The binder covered a patch of a PqqD family peptide modification chaperone from Micromonospora, where an exposed β-strand runs alongside a helix. The strand offers backbone hydrogen bonds, and the helix presents a mix of hydrophobic, polar and acidic side chains. The binder was a nanobody (VHH), numbered here sequentially along its chain rather than by an antibody scheme.

Target sequence: MTTLNDDTILIRGLDVTARRGEAAVEFTESAKDGILLETLMGRYVLDSDAVVPWLLVDGRRTVGQVLDGVAEQSGRPLEEVRQPTYELFRQLQEFGLLTEATPADIAVLTRP

Starting nanobody: EVQLVESGGGLVQAGGSLRLSCVASGINLESTKMAWYRQPPGNERDWVATIFPGLMGYADSVKGRFTVSRDNAKNTLYLQMNSLEPEDTATYYCWDRERNIWGQGTLVTVSS

Here is the predicted structure of the unmutated complex.
């Protein structure tokens, strides 16, 4: 089990394709304000509250930096966004939609 | 005590539609990680769809033909099944992932 904390760096899973707007709605109406994630094993729909946290994960930001971004963009206090964002990330890890960046991933992203 | 009761199964011709219901008691579906699974005759249970807070997922085998949803006022989970094929014949179960509780299942038979 991966221990998720503010210092964790997450990266999007391999072979995950994200679609928004009409492409996502073509799959299901419930994706209209969210993101359709397509994988080799299935399709997943993130609702509107998950859009900003998903978009901020880039393999460079820590979870703590993502939380700061979510709070800033929503205009909500950090303490209000912390728990829902952690719950979302744990769920996305379970489905392989997010993974913890490996030391090799980090080395590539932070090369001198 | 948590109970899940599926209904809506039956015999339908290929190309038809059915909506399955899962009525829950003892939990609040709005905040619960729920899923639909199916067990074809003589086979193991296969994942069909997931509905978690902020996230829905679908197996590639259902290819946009099935839609999961919930009605929080009725504490009921739904699976809308369209364009049914004989390969969809199975007993369908709803599952509370957090408590590992299954319903008793509802049989869907799709004739060719």
């Amino acid at each position: 089990m991966t221990t998720l904390n503010d210092d964790t760096i997450l990266i999007r899973g391999l072979d995950v394709t994200a679609r928004r707007g009409e492409a996502a709605v073509e799959f299901t109406e419930s994706a209209k304000d969210g993101i359709l994630l397509e994988t080799l094993m299935g399709r997943y729909v993130l609702d509107s509250d998950a859009v900003v946290p998903w978009l901020l994960v880039d393999g460079r930001r820590t979870v703590g930096q993502v939380l700061d971004g979510v709070a800033e963009q929503s205009g909500r206090p950090l303490e209000e966004v912390r728990q829902p964002t952690y719950e979302l990330f744990r769920q996305l890890q379970e489905f392989g939609l997010l993974t913890e960046a490996t030391p090799a991933d980090i080395a590539v992203l932070t090369r001198p | 005590e948590v109970q899940l009761v599926e209904s809506g199964g039956g015999l339908v011709q290929a190309g038809g539609s059915l909506r399955l219901s899962c009525v829950a008691s003892g939990i609040n579906l709005e905040s619960t990680k729920m899923a639909w699974y199916r067990q074809p005759p003589g086979n193991e249970r296969d994942w069909v769809a997931t509905i978690f807070p902020g996230l829905m997922g679908y197996a590639d085998s259902v290819k946009g033909r099935f839609t999961v949803s919930r009605d929080n006022a009725k504490n009921t989970l739904y699976l809308q099944m369209n364009s049914l094929e004989p390969e969809d014949t199975a007993t369908y179960y709803c599952w509370d992932r957090e408590r590992n509780i299954w319903g008793q299942g509802t049989l869907v038979t799709v004739s060719s």

All structures and effects described here were computed, by comparing predicted interfaces, and none was measured.

In the starting model, the binder's CDR2 paired with the strand, backbone to backbone: G54, M56 and Y58 bonded to target D47, V45 and R43, respectively. Binder K33, T50, F52 and L55 lay against the helix around target Q91, L92 and F95. Framework W47 rested on target Y44, and R97 in CDR3 formed a salt bridge with target E94. Every mutation below was in the binder, and each variant was built on, and compared with, the running best.

## Variant 1

G54→W and L55→N, both in CDR2, underperformed the starting design by a wide margin in silico. The complex could no longer be placed reliably. G54 had bonded to the backbone of target D47, and L55 had rested on target L92 and F95. Either crowding the strand or putting an amide on that hydrophobic surface could have been responsible.

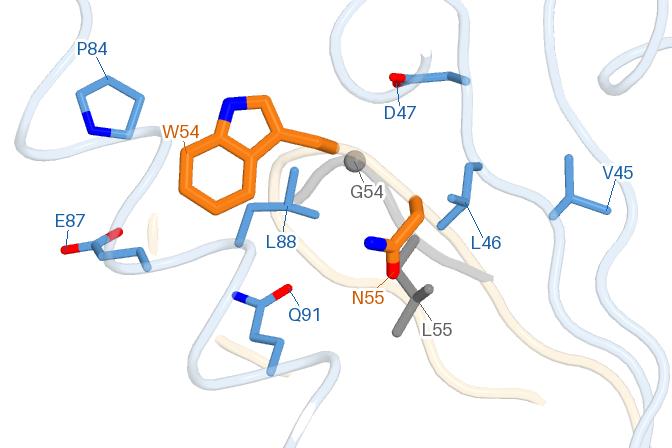
G54→W and L55→N near target D47, L88 and Q91, with old side chains gray, new ones orange and target residues blue. Each close-up shows one of several predicted models, with close polar atoms joined by dashes; the text follows the consensus of the predictions, so the two can differ.

## Variant 2

L55→I with M56→K outperformed the starting design in silico and became the running best. I55 kept target F95 but traded L92 for Y44 and L46, so it now joined helix to strand. K56 preserved the backbone bond to target V45, though not methionine's packing there, and framework K63 came to rest on target R43. The hydrophobic bridge was a plausible source of the gain.

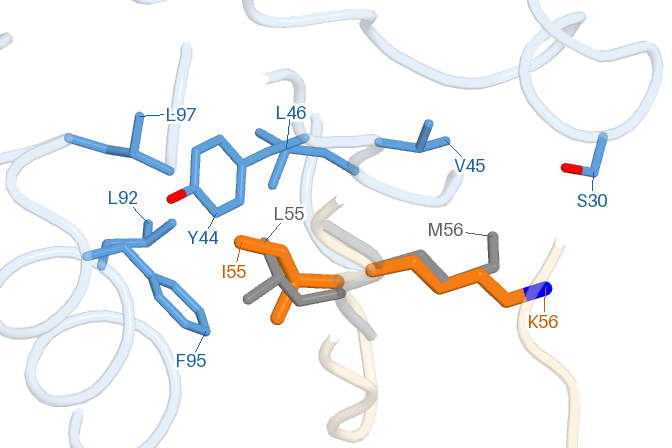
L55→I and M56→K beside target Y44, V45, L46 and F95.

## Variant 3

K33→N in CDR1 and F52→H in CDR2 made no appreciable difference in silico, and were not kept. N33 added a hydrogen bond to target Q91, which lysine had only leaned on, and reached target F95. H52 kept Q91 but lost phenylalanine's contact with target E87. The changes may have offset each other.

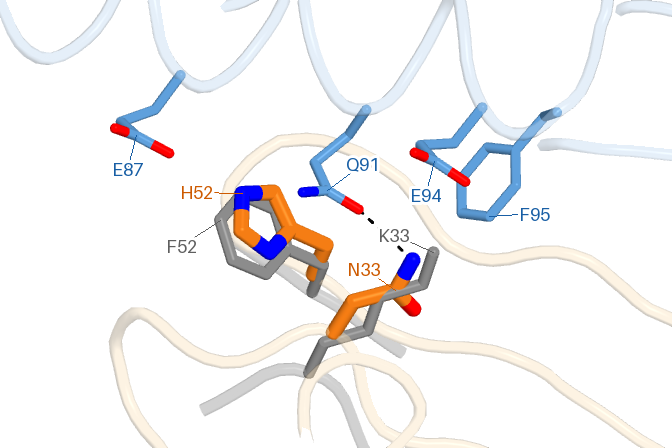
K33→N and F52→H facing target E87, Q91, E94 and F95.

## Variant 4

The pair G54→E and Y58→L was expected to hurt badly, and gave no dependable complex. Glutamate would bring a negative charge near target D47 and D49. Leucine removed the ring that had lain against target F27, at the position whose backbone paired with target R43.

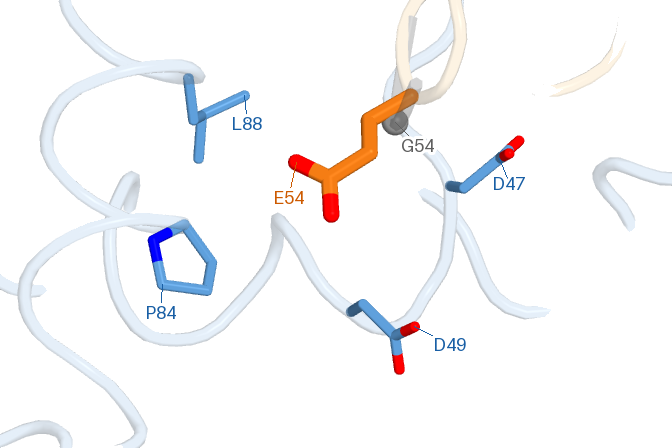
G54→E near target D47, D49, P84 and L88.

## Variant 5

With Y58→V and R97→Y, the design underperformed heavily in silico. Its binding mode was unresolved. Valine offered much less surface than tyrosine for target F27, and an uncharged residue at binder position 97 could not keep the salt bridge to target E94.

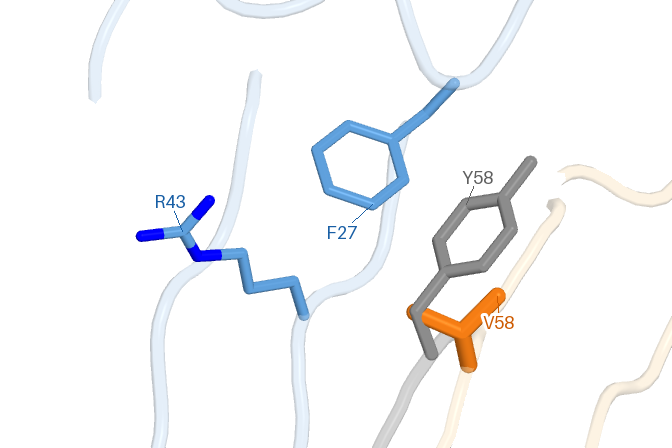
Y58→V beside target F27 and R43.

## Variant 6

G54→R, K56→S, Y58→F and A59→F together were expected to hurt greatly. No credible arrangement emerged. The mutations ran along the binder segment paired with target D47, V45 and R43, and on to A59, which had grazed target M41 and G42. Added bulk at either end may have disturbed that pairing.

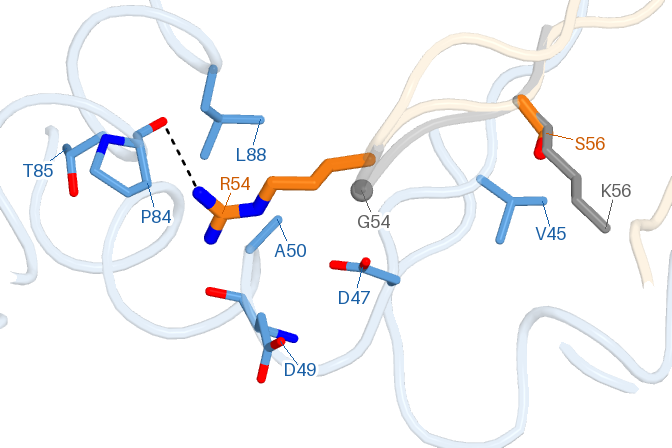
G54→R and K56→S near target V45, D47 and D49.

## Variant 7

The combination K33→Y, F52→L, G54→D and I55→V underperformed the running best in silico. Y33 moved from target Q91 to E94 and F95, L52 lay on Q91 and F95, and V55 kept isoleucine's partners while adding Q91. D54 held the backbone bond and hydrogen-bonded to target Q91, but put its carboxylate close to target D47. That repulsion may have outweighed the new contacts. Binder K63 also left target R43.

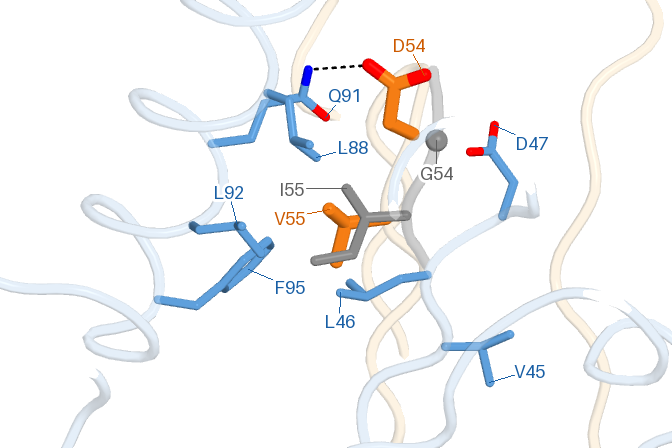
I55→V and G54→D among target L46, D47, Q91 and F95.

## Variant 8

K33→N and G54→S were expected to help, and the result became the running best. S54 retained the backbone bond to target D47 and added a side-chain hydrogen bond to it, a natural role for a small, neutral hydroxyl. N33 gave up lysine's contact with target Q91 and only brushed E94. Serine therefore seemed the likelier contributor, although it was never tested alone.

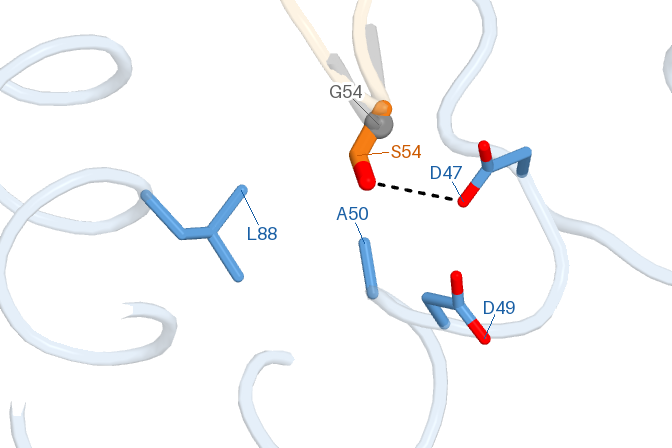
G54→S beside target D47, D49, A50 and L88.

## Variant 9

I55→H plus G57→A underperformed severely in silico. The prediction did not settle on a complex. In the running best, I55 sat among target L46, L88 and L92, a poor setting for a polar imidazole. G57 had passed lightly over target R43 and Y44, where even a methyl group might alter the fit.

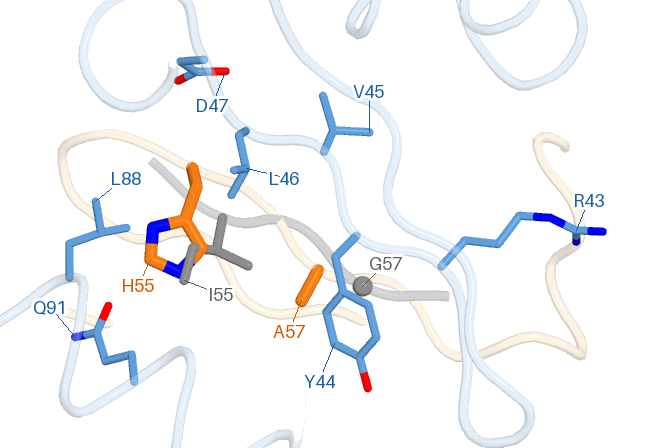
I55→H and G57→A near target R43, Y44, L46 and L88.

## Variant 10

F52→L and R97→P were expected to hurt substantially, leaving the binder's position uncertain. F52 had lain on target Q91, and R97 had both leaned on and paired with target E94. Leucine at 52 had been compatible with a defined complex in variant 7, so suspicion fell more on proline, which removed the charge and constrained the CDR3 backbone.

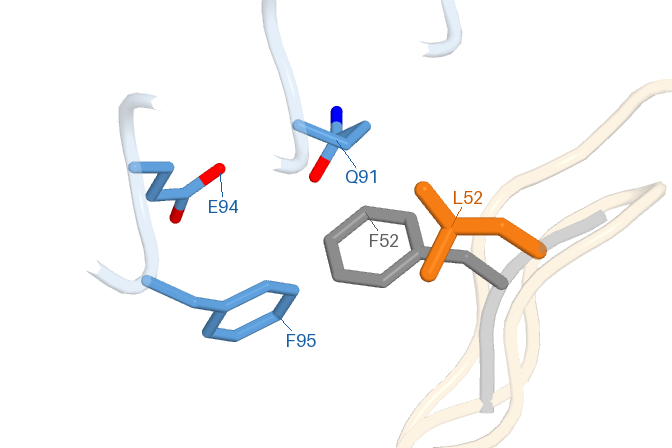
F52→L near target Q91, E94 and F95.

## Variant 11

A variant carrying K56→I and R97→K underperformed in silico. I56 kept the backbone bond to target V45, K97 kept both packing and salt bridge with target E94, and binder I55 even regained target Y44. The contacts did not explain the decline.

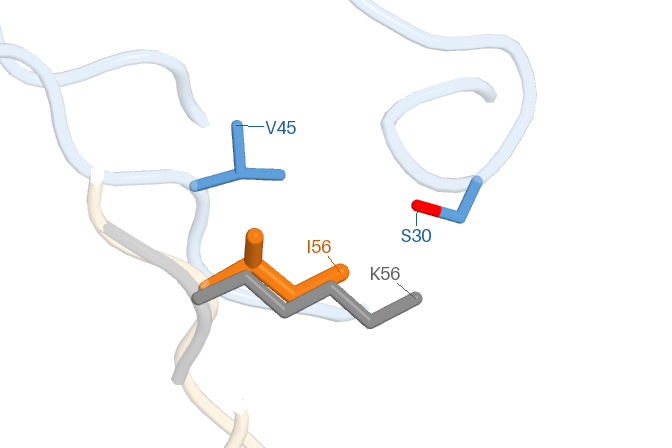
K56→I beside target S30 and V45.

## Variant 12

T50→M, F52→Y, S54→W and I55→F, all in CDR2, underperformed by a large margin in silico. M50 stayed on target F95, Y52 added F95 to its Q91 contact, and F55 kept target L46 and L92 while exchanging L88 for F95. W54 reached target D49 and P84 and held the backbone bond to D47, but lost serine's side-chain bond. That loss, or the combined bulk, may have cost more than the new packing returned.

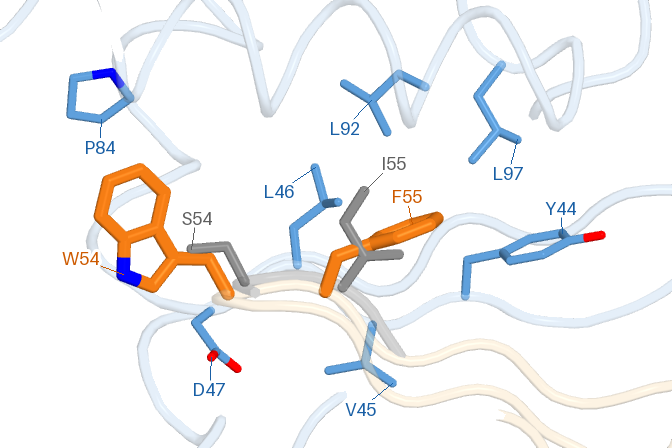
I55→F and S54→W among target L46, D47, P84 and L92.

## Variant 13

Together, F52→Q, S54→Y, G57→I and Y58→A were expected to hurt considerably. No trustworthy complex was obtained. The mutations removed the rings lying on target Q91 and F27, replaced the serine bonded to target D47, and put a branched side chain where glycine had skimmed target R43 and Y44. No single cause could be picked out.

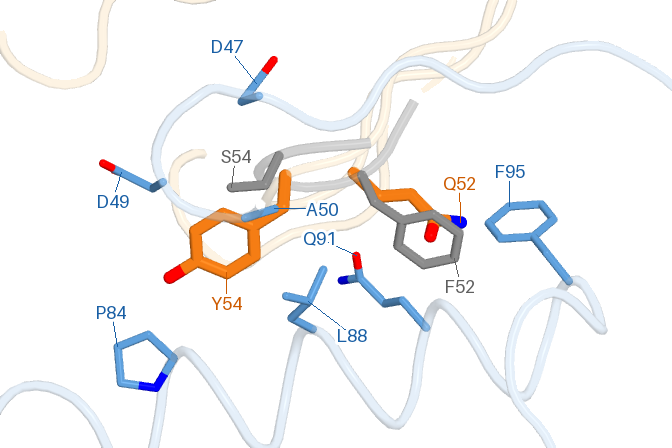
S54→Y and F52→Q near target D47, D49, Q91 and F95.

## Variant 14

N28→T and M34→I in CDR1, with P53→R and I55→F in CDR2, outperformed the running best in silico and replaced it. Neither CDR1 position touched the target consistently, before or after. Proline had also lacked a steady contact, whereas R53 formed a salt bridge with target E87. F55 gave up target L88 but spread across Y44, L46, Q91, L92 and F95.

In the framework, W47 gained target F95 and D60 made a backbone bond to target M41, extending the strand pairing, while binder F52 eased away from target Q91. The salt bridge and broader packing probably both contributed. F55 had also appeared in variant 12, so its value seemed to depend on its neighbours.

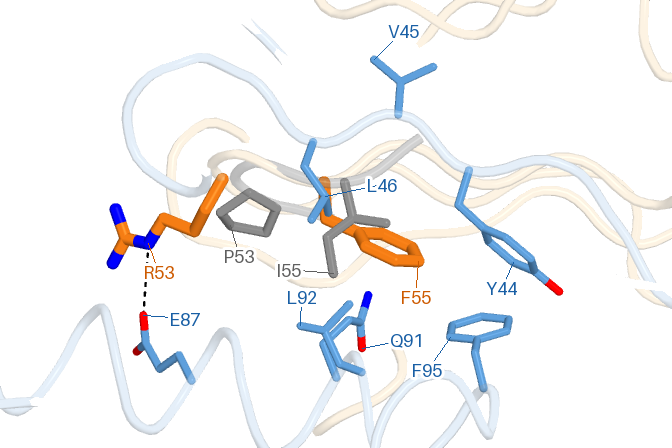
I55→F and P53→R among target Y44, L46, E87, L92 and F95.

## Variant 15

Y58→Q with R97→W was expected to hurt. Q58 preserved the backbone bond to target R43 and touched F27. W97 lay on target E87, R90 and Q91 but forfeited the E94 salt bridge. Although binder F52 gained target Q91 and F95, binder E98 came close to the similarly charged target E87, and binder S54 lost its side-chain bond to target D47. Extra packing apparently did not make up for poorer polar complementarity.

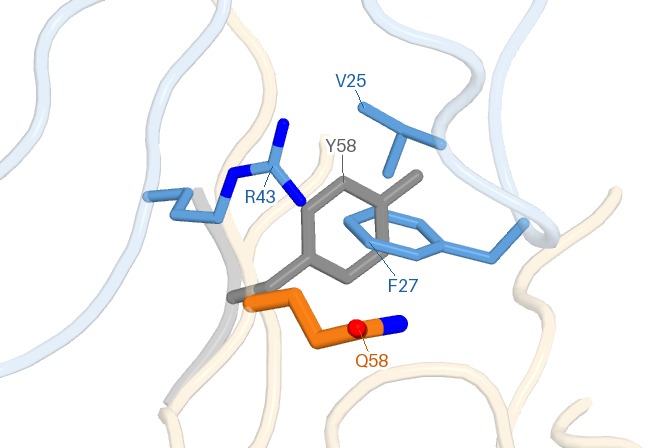
Y58→Q beside target V25, F27 and R43.

## Variant 16

The set S31→T, I34→L, R53→G and K56→R underperformed sharply in silico. The two CDR1 positions remained without steady contacts. R56 kept the backbone bond to target V45 and gained a salt bridge to target D47, but G53 lost the bridge to target E87 and only grazed D47. Binder R97 also stopped packing against target E94. Losing the E87 bridge, perhaps with a more flexible loop, was a plausible cause.

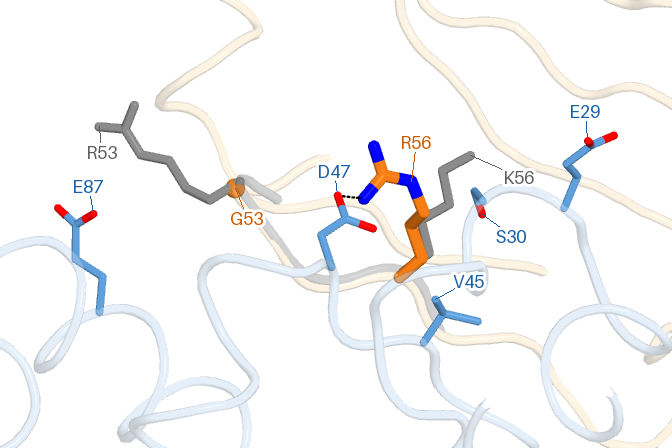
K56→R and R53→G near target V45, D47 and E87.

## Variant 17

F52→H, R53→K, G57→A and A59→Y were expected to hurt a great deal. H52 hydrogen-bonded to target Q91, K53 kept the E87 salt bridge, and Y59, like alanine, scarcely met target M41 and G42. A57 pressed on target Y44 and F95, and binder F55 added target L97, while binder R97 lost its packing on target E94. These contacts hardly accounted for so large a drop, though the new methyl at 57 may have acted as a wedge.

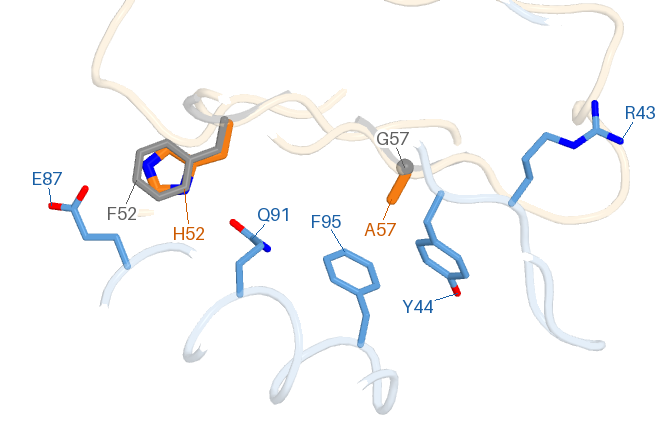
G57→A and F52→H near target R43, Y44, Q91 and F95.

## Variant 18

With R53→Y, F55→M, K56→H and Y58→M, the binder underperformed drastically in silico. It could not be positioned with any certainty. The mutations removed the charge paired with target E87 and the ring spanning target Y44 and F95, and changed the residues bonded to target V45 and R43.

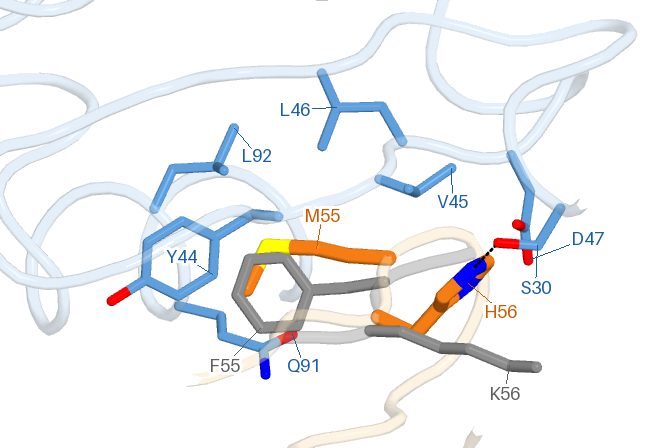
F55→M and K56→H among target Y44, V45, L46 and L92.

## Variant 19

F52→V, S54→R, A59→Q and R97→N were expected to hurt markedly, and the complex was left ill-defined. F52 and A59 had touched the target only lightly, so losing the serine bond to target D47 and the salt bridge to target E94 seemed the likelier causes. Arginine's favorable charge near D47 did not rescue the variant.

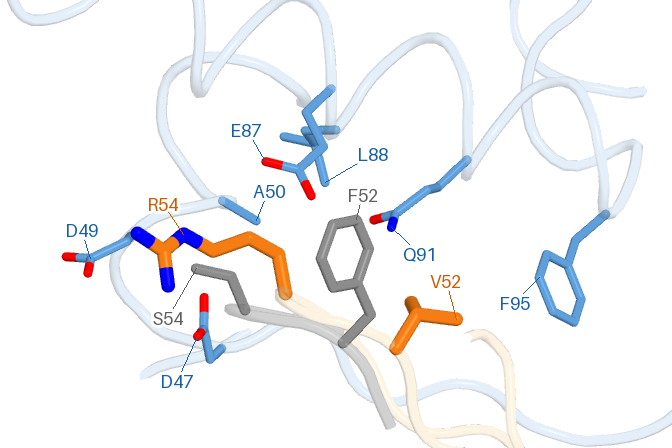
S54→R and F52→V near target D47, D49, E87 and Q91.

## The resulting design

Variant 14 was the best overall. It far outperformed the starting nanobody in silico, with a confidently predicted interface, and carried N28→T, K33→N, M34→I, P53→R, G54→S, L55→F and M56→K. In its model, binder N33 hydrogen-bonded to target Q91, and binder K63 lay against target R43 despite their like charges.

Final sequence: EVQLVESGGGLVQAGGSLRLSCVASGITLESTNIAWYRQPPGNERDWVATIFRSFKGYADSVKGRFTVSRDNAKNTLYLQMNSLEPEDTATYYCWDRERNIWGQGTLVTVSS

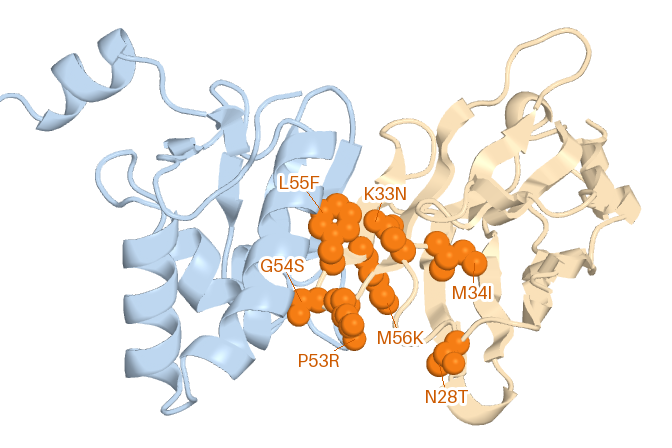
The whole final complex, with the target pale blue, the binder pale orange and side chains that differ from the start as orange spheres.

## What this target wants from a binder

Mutations always came in groups, so the preferences at individual positions remain inferences. The predictions favored a binder strand whose positions 54, 56, 58 and 60 paired with the backbone of target D47, V45, R43 and M41. Along it, they favored a small, neutral serine at 54, lysine at 56, glycine at 57 and tyrosine at 58.

Between strand and helix, the models favored a hydrophobic residue at binder position 55, with phenylalanine in the best design covering target Y44, L46, L92 and F95, and binder W47 and T50 also resting on F95. On the helix, they favored arginines at binder positions 53 and 97, paired with target E87 and E94. Lysine kept either salt bridge, but only in variants that underperformed.

The predictions argued against bulky or acidic residues at 54, polar ones at 55, any side chain at 57, enlarging A59, and replacing Y58 or R97. Added contacts were not in themselves expected to help, particularly when they came at the cost of these hydrogen bonds and charge pairs.